Changes to a nanobody against a putative Fis-like DNA-binding protein

Target, a putative Fis-like DNA-binding protein from Gammaproteobacteria: MTLDASHHQGILDHYVAHEAGREPLRDCVREAVEHYFAQMSDHDISGLYQMVISETEQPLLETVMLQTRGNQSKAAQILGISRSTLRKKLAQYDLD

Starting nanobody, numbered sequentially rather than by an antibody scheme: EVQLVESGGGLVQAGGSLRLSCVASGITSSRKILAWYRQPPGNERDWVATIIRRLSEYADSVKGRFTVSRDNAKNTLYLQMNSLEPEDTATYYCWDAWHDIWGQGTLVTVSS

The predicted pose of the binder on its target:
């Protein structure tokens, strides 16, 4: 279901409005981070930036590569990054 | 110099099954994004399935009938083809997305 929204990307509105129980990406990240702090209240927390970025970036890359059937040039175009940057990120996540 | 060699093709009657294999040879350290394509006689090469690690996607025409899988220890990609139809007749190729390398192909003929 697409909202008649002058304010948002149609994909984000469709994602939220179309499927019950789903949350915007920003809320999922917030909740996950809040949960980590609650679980680690007395522990030394380090590497949170890298952990959150990698947990988000890896499934993004996997999904776009699946959608493009492995086509790196098309995937890079969709992601808005250069092909060489995409290849570096794929190698980083052992997706090369 | 990585080479891909498909095998397992042949003649099968409609409703039958075949399992294709694609073995990589030569020096390769990673093969995480692999795919199967097929080229029907006289036609362009069509996408069949892609596998990325443990995730896979299939062309609509083969969903539920074909399963892609891999055995990393044997450096082998598989395509299990069930409920074969004459429209599945094609030369089947495996593709390594990272190296942009194709195998030589294995012919599958499905008779009525």
């Amino acid at each position: 279901m697409t909202l008649d929204a002058s304010h948002h990307q149609g994909i984000l509105d469709h994602y939220v409005a179309h499927e019950a129980g789903r949350e915007p990406l920003r809320d999922c990240v917030r909740e996950a981070v809040e949960h980590y702090f609650a679980q680690m209240s007395d522990h030394d927390i380090s590497g949170l930036y890298q952990m959150v970025i990698s947990e988000t970036e890896q499934p993004l890359l996997e999904t776009v590569m699946l959608q493009t059937r492995g086509n790196q040039s098309k995937a890079a175009q969709i992601l808005g990054i250069s092909r060489s940057t995409l290849r570096k990120k794929l190698a980083q996540y052992d997706l090369d | 110099e990585v080479q891909l060699v498909e095998s397992g093709g042949g003649l099968v009657q409609a409703g039958g099954s075949l399992r294709l294999s694609c073995v990589a040879s030569g020096i390769t350290s990673s093969r995480k994004i692999l795919a199967w394509y097929r080229q029907p006689p006289g036609n362009e090469r069509d996408w069949v399935a892609t596998i990325i690690r443990r995730l896979s996607e299939y062309a609509d025409s083969v969903k539920g009938r074909f399963t892609v899988s891999r055995d990393n220890a044997k450096n082998t990609l598989y395509l299990q083809m069930n409920s074969l139809e004459p429209e599945d007749t094609a030369t089947y190729y495996c593709w390594d997305a990272w190296h942009d390398i194709w195998g030589q192909g294995t012919l599958v003929t499905v008779s009525s």

All structures and outcomes here were computed, and none has been tested by experiment.

Design 1. With R31E in CDR1, recognition of the target was predicted to continue essentially unaltered. The arginine had only grazed target D96, and the glutamate found no lasting partner. Nearby, binder S30 lost its hydrogen bonds to target D96, and binder K32 its salt bridge to target D94. Since a charge reversal and these losses cost so little, this polar patch probably contributed little as it stood. The starting design remained the baseline.

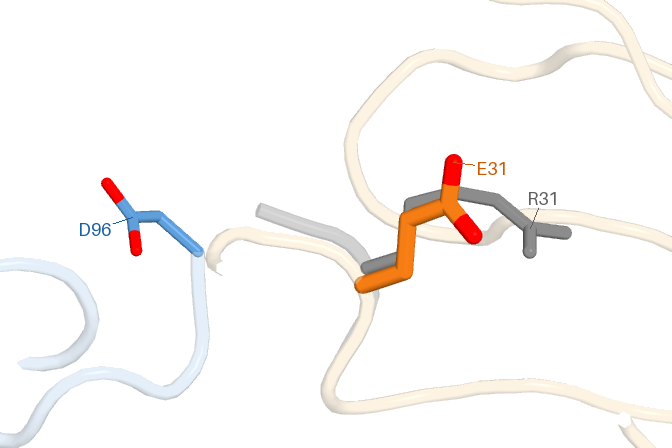
R31E beside target D96, with the old side chain in gray, the new one in orange and target residues in blue. Dashes in these pictures mark polar contacts in a single prediction; the text counts only contacts that most of the models share.

Design 2. Applied to the baseline, L55G in CDR2 strongly disfavored predicted binding. The leucine had rested against target E62, in a helix, whereas the glycine variant could not be placed on the target with confidence. Glycine removes the side chain and loosens the backbone, so either lost packing or a less ordered CDR2 could have been responsible. The change was dropped.

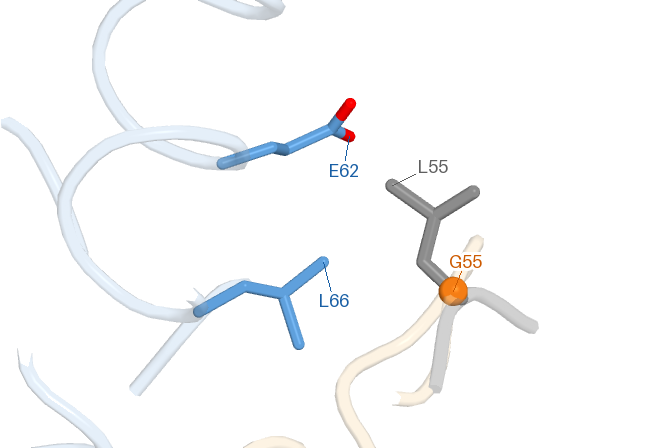
L55G with target E62 and L66.

Design 3. Taken alone, the R53A variant was expected to bind about as tightly as the baseline. This CDR2 arginine had formed a salt bridge and a hydrogen bond with target D94 and lain against target L95, while alanine only brushed target E62. Binder R31 and I52 picked up packing on target D94 and L95 respectively, although binder S30 and K32 lost contacts. The salt bridge thus seemed dispensable, perhaps because it was exposed to water or because neighbors compensated. The baseline stood.

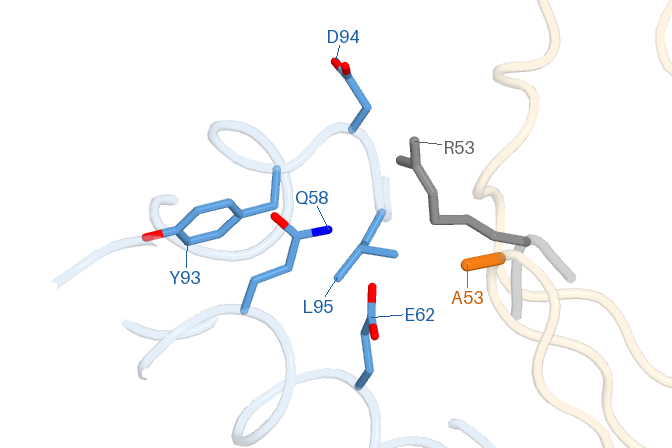
R53A with target Q58, E62, Y93, D94 and L95.

Design 4. Under W98Y in CDR3, predicted binding was improved. Tryptophan had packed against target R87, L90 and D96, with a hydrogen bond from its backbone to R87. Tyrosine kept all of this and added hydrogen bonds from its backbone to target Q72 and from its side chain to the backbone of target R87. CDR1 also shifted, as binder S29 and R31 engaged target D94 while binder S30 and K32 gave up contacts. The smaller ring may have let CDR3 sit more snugly. This design became the baseline.

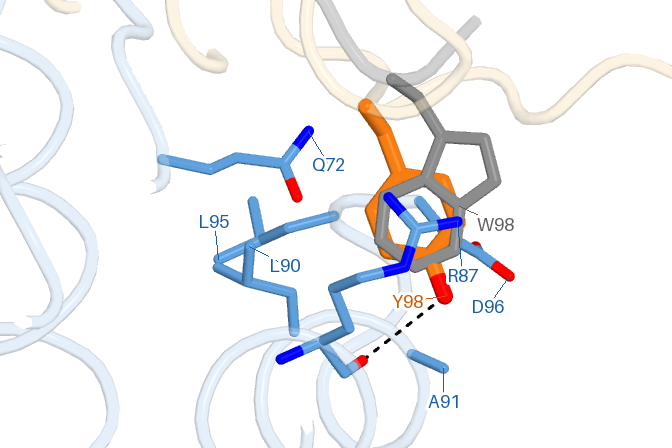
W98Y with target Q72, R87, L90, A91, L95 and D96.

Design 5. Following S29R in CDR1, the modelled complex showed essentially unchanged binding. The serine had hydrogen-bonded to the backbone of target D94. Arginine might seem a natural partner for the target's acidic tail, but it formed no stable contact, possibly because its long, flexible side chain stayed in solvent. It was not kept.

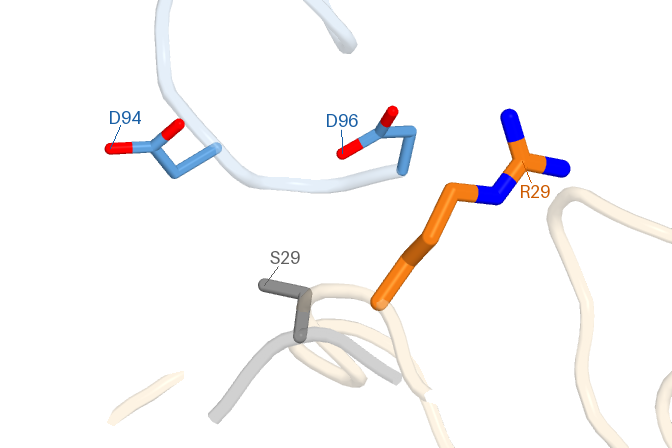
S29R with target D94 and D96.

Design 6. With S29D, predicted recognition again stayed much the same. Aspartate also lost the serine's bond to target D94 and made no lasting contact, while binder R53 gained a hydrogen bond to the backbone of target Y93 and packing on target L95. Tolerance of both charges suggested that position 29 mattered little in this baseline, and serine stayed.

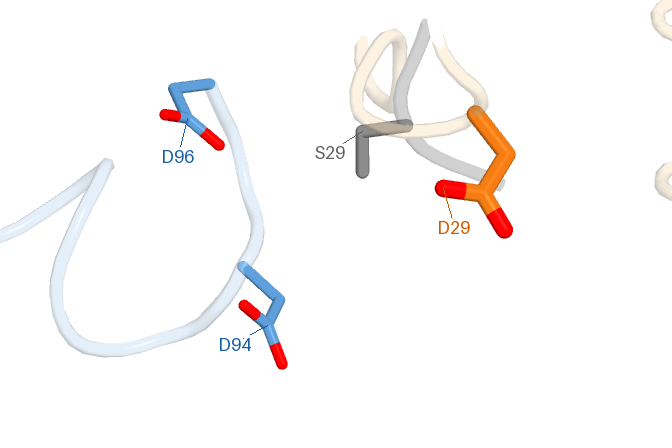
S29D with target D94 and D96.

Design 7. Applied to the baseline, S56N in CDR2 was neutral for predicted binding. Serine and asparagine alike only skimmed target L66, although binder R53 gained packing on target L95. Exchanging small polar residues at the rim presumably buried little new surface. The baseline was retained.

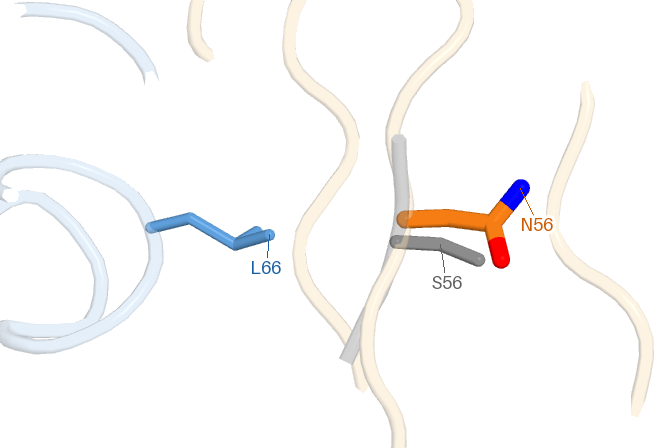
S56N with target L66.

Design 8. Taken alone, the Y98M variant was expected to bind less tightly than the baseline. Methionine kept the backbone hydrogen bonds to target Q72 and R87 and packed on target Q72, L90 and D96, but lost tyrosine's packing and side-chain hydrogen bond with R87. In CDR1, binder K32 regained contacts with target D94 and L95 as binder S29 and R31 let go of D94. A flexible chain seemed a poor substitute for a flat ring against the arginine, and tyrosine stayed.

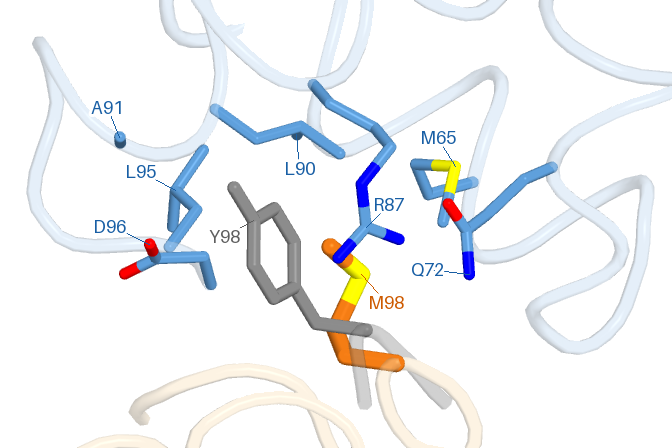
Y98M with target M65, Q72, R87, L90, A91, L95 and D96.

Design 9. Under I33F in CDR1, predicted binding was severely impaired. Isoleucine had packed against target M65 and L95, whereas phenylalanine touched M65 and G70. Binder I52 moved off target M65 and onto L95, and binder S29 lost its bond to target D94. The rigid ring was probably too bulky for this hydrophobic spot and disturbed its neighbors' fit. The change was discarded.

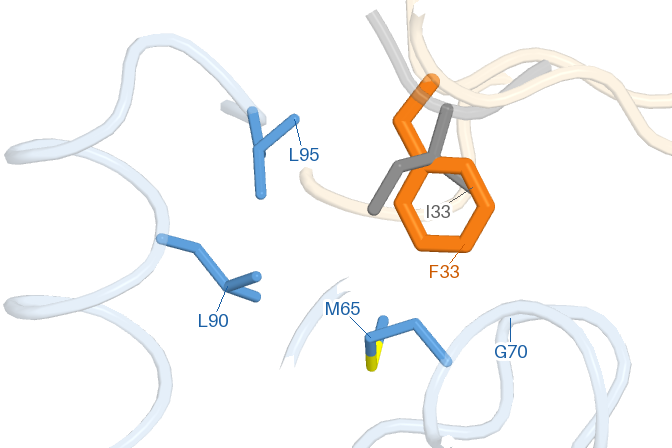
I33F with target M65, G70, L90 and L95.

Design 10. Following Y98F, the complex showed about the same predicted binding. Phenylalanine preserved the packing on target R87, L90 and D96 and the backbone hydrogen bonds to target Q72 and R87, losing only the hydroxyl's bond to the R87 backbone. This comparison isolated the hydroxyl and suggested that tyrosine's advantage lay mainly in its ring. The baseline kept Y98.

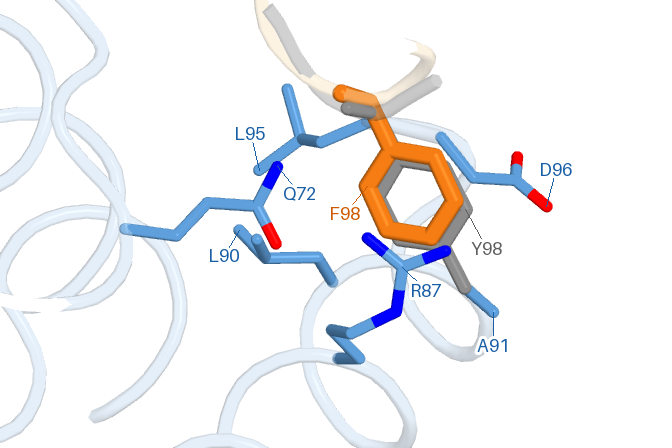
Y98F with target Q72, R87, L90, A91, L95 and D96.

Design 11. With K32P in CDR1, recognition of the target was predicted to improve. Lysine and proline both made only glancing contact with target D94, L95 and D96, so the differences lay elsewhere. Binder S29 moved its hydrogen bond from the backbone of target D94 to that of D96, where it also packed. Binder R31 traded packing on target D94 for a backbone-to-backbone hydrogen bond, and binder R53 lost a salt bridge to target E62. Proline restricts the backbone and may have held CDR1 in a shape suited to the target's tail. This design, carrying W98Y and K32P, became the baseline.

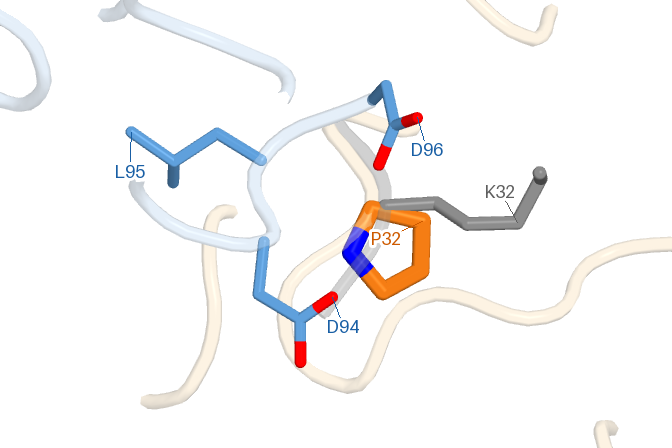
K32P with target D94, L95 and D96.

Design 12. Applied to the baseline, T50W in CDR2 heavily disfavored predicted binding. Threonine had sat against target L66, and with tryptophan no reliable arrangement of the complex emerged. There were therefore no new contacts to interpret, but the large indole plausibly lacked room where the small threonine had fitted. Threonine was kept.

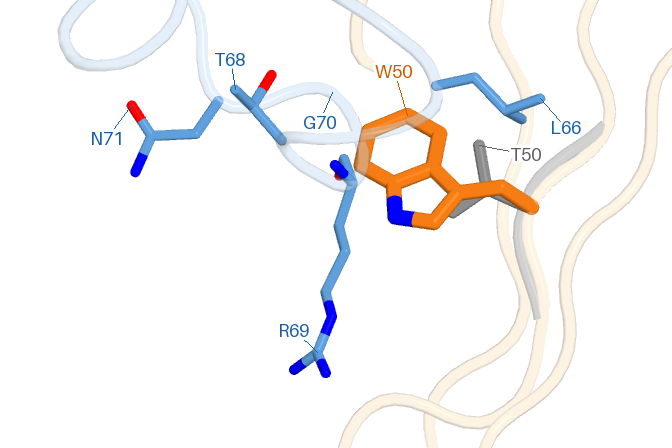
T50W, with the variant laid onto the earlier design's pose, beside target L66, T68, R69, G70 and N71.

Design 13. Taken alone, the Y98H variant was expected to bind more weakly than the baseline. Histidine hydrogen-bonded to target Q72 and R87 and still packed on R87 and D96, but it no longer packed on target L90. Binder A97 also lost its backbone hydrogen bond to target Q72. The smaller, more polar ring apparently could not make up in hydrogen bonds what it gave away in hydrophobic contact. Tyrosine again stayed.

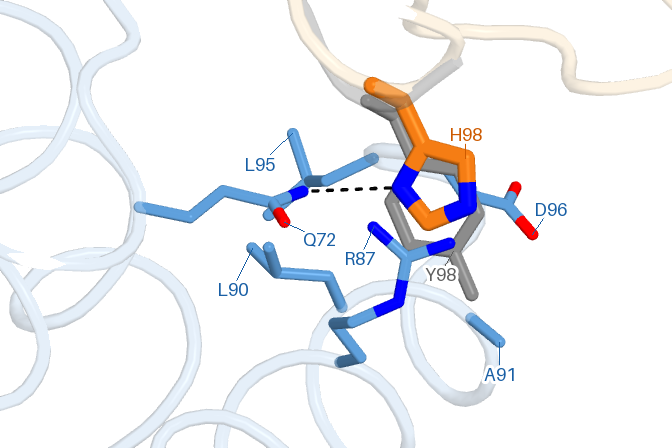
Y98H with target Q72, R87, L90, A91, L95 and D96.

Design 14. Under S30T in CDR1, predicted binding was preserved. Serine had hydrogen-bonded to target D94, whereas threonine, despite also carrying a hydroxyl, made only faint contact. The bond was probably worth little, since water can satisfy such groups at the edge of an interface. The change was not adopted.

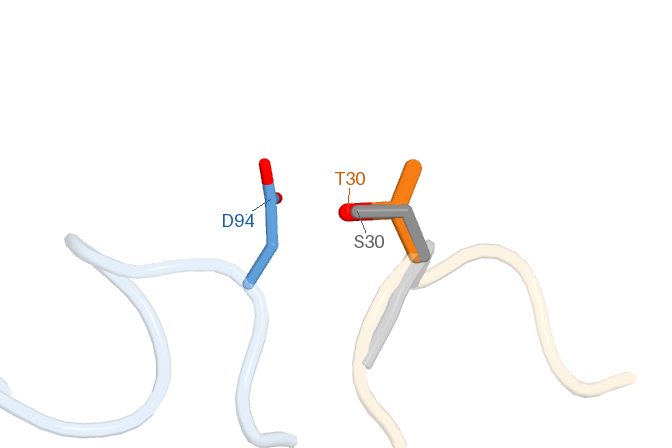
S30T with target D94.

Design 15. Following E57D in CDR2, the modelled complex showed no real difference in binding. Both acids lay against target L66, and neither formed a salt bridge. Shortening the side chain by a methylene apparently left enough contact with the leucine. The baseline kept glutamate.

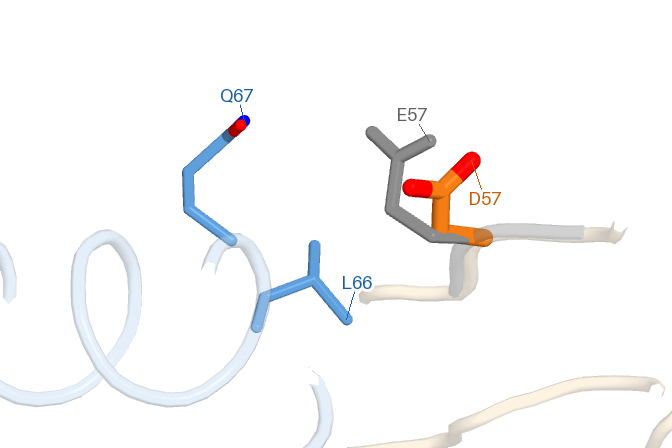
E57D with target L66 and Q67.

Design 16. With I52F in CDR2, recognition of the target was predicted to deteriorate sharply. Isoleucine had nestled against target E62, M65 and L66 on the face of a helix, while the phenylalanine variant had no dependable placement. As at binder positions 33 and 50, an aromatic ring probably exceeded the space available. The change was dropped.

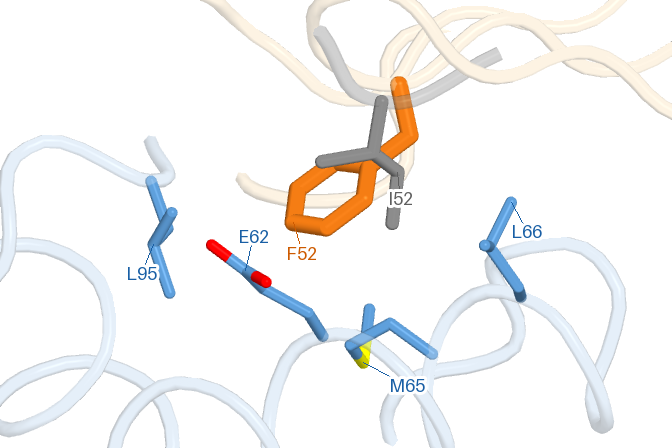
I52F with target E62, M65, L66 and L95.

Design 17. Applied to the baseline, R31F disfavored predicted binding. In this baseline the arginine hydrogen-bonded to the backbone of target Y93, paired its own backbone with that of target D94, and packed on target L95. Phenylalanine held none of these contacts, and binder S29 also came away from target D94 and D96. New packing by binder P32 on target L95 and D96, and a salt bridge from binder R53 to target E62, did not appear to offset the loosened hold on the tail. Arginine stayed.

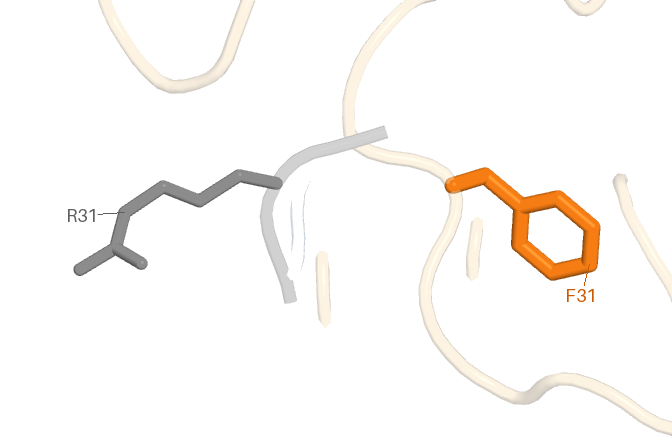
R31F, with the old binder laid onto the new pose and no target residue close enough to be drawn.

Design 18. Taken alone, the R31Y variant was expected to bind about as tightly as the baseline. Tyrosine gave up the arginine's contacts with target Y93 and L95, but retained the backbone pairing with target D94 and packed against that residue. Binder L55 also gained packing on target L66. Set beside R31F, this suggested that the backbone pairing mattered more than positive charge once P32 was present, though the contacts did not explain why tyrosine preserved it and phenylalanine did not. The baseline stood.

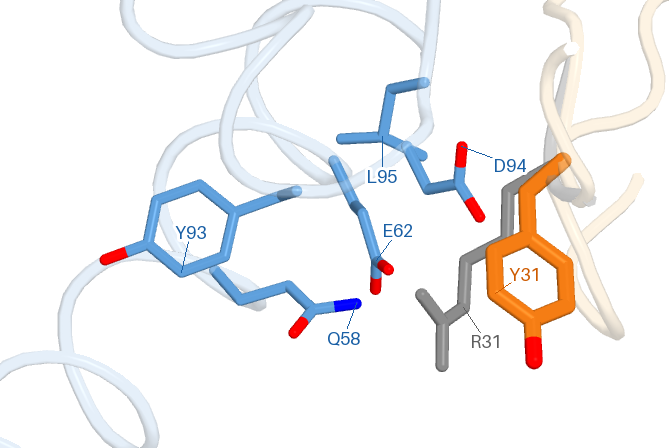
R31Y with target Q58, E62, Y93, D94 and L95.

Design 19. Under I52V, predicted binding was maintained. Valine packed against the same target residues as isoleucine, E62, M65 and L66. Around it, binder I33, T50 and R53 gained packing on target L95, R69 and E62 respectively, while binder R31 lost its packing on L95. The site seemed to accept a slightly smaller branched side chain far more readily than a ring. Isoleucine was retained.

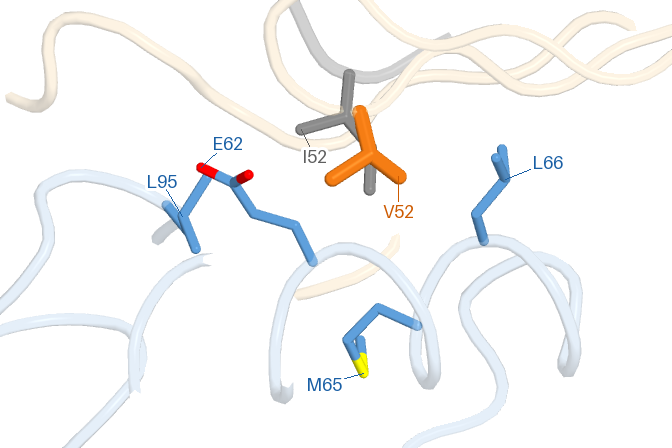
I52V with target E62, M65, L66 and L95.

The best design overall was design 11, which combined W98Y and K32P. It was predicted to bind far better than the starting nanobody, with moderate confidence in the modelled interface.

Final sequence: EVQLVESGGGLVQAGGSLRLSCVASGITSSRPILAWYRQPPGNERDWVATIIRRLSEYADSVKGRFTVSRDNAKNTLYLQMNSLEPEDTATYYCWDAYHDIWGQGTLVTVSS

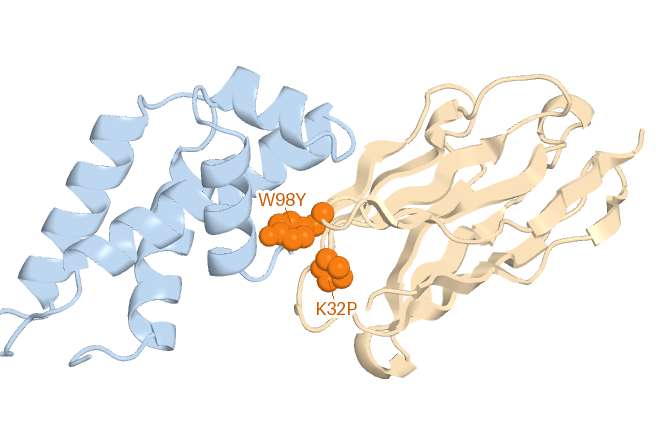
The whole final complex, with the target in pale blue, the binder in pale orange and the side chains that differ from the start as orange spheres.

Against the helical surface formed by target E62, M65 and L66, the predictions favored compact side chains on the binder: isoleucine at 33, threonine at 50, and isoleucine or valine at 52. The aromatic replacement tried at each position was very costly, as was glycine in place of binder L55. Binder W47, W95 and A97 covered the adjoining target loop at R69 and G70, but were never varied.

At binder position 98, the predictions favored a six-membered aromatic ring, tyrosine or phenylalanine, lying against target R87, L90 and D96, with the backbone hydrogen-bonded to target Q72 and R87. Tryptophan, methionine and histidine all did less well.

Along the target's tail, from Y93 to D96, the predictions favored proline at binder position 32 and, with it, arginine or tyrosine rather than phenylalanine at 31, apparently to maintain backbone pairing with target D94. The changes tried at binder positions 29, 30, 53, 56 and 57 made little difference. Overall, the predictions favored well-fitted side chains and a suitably shaped CDR1 over added bulk or charge.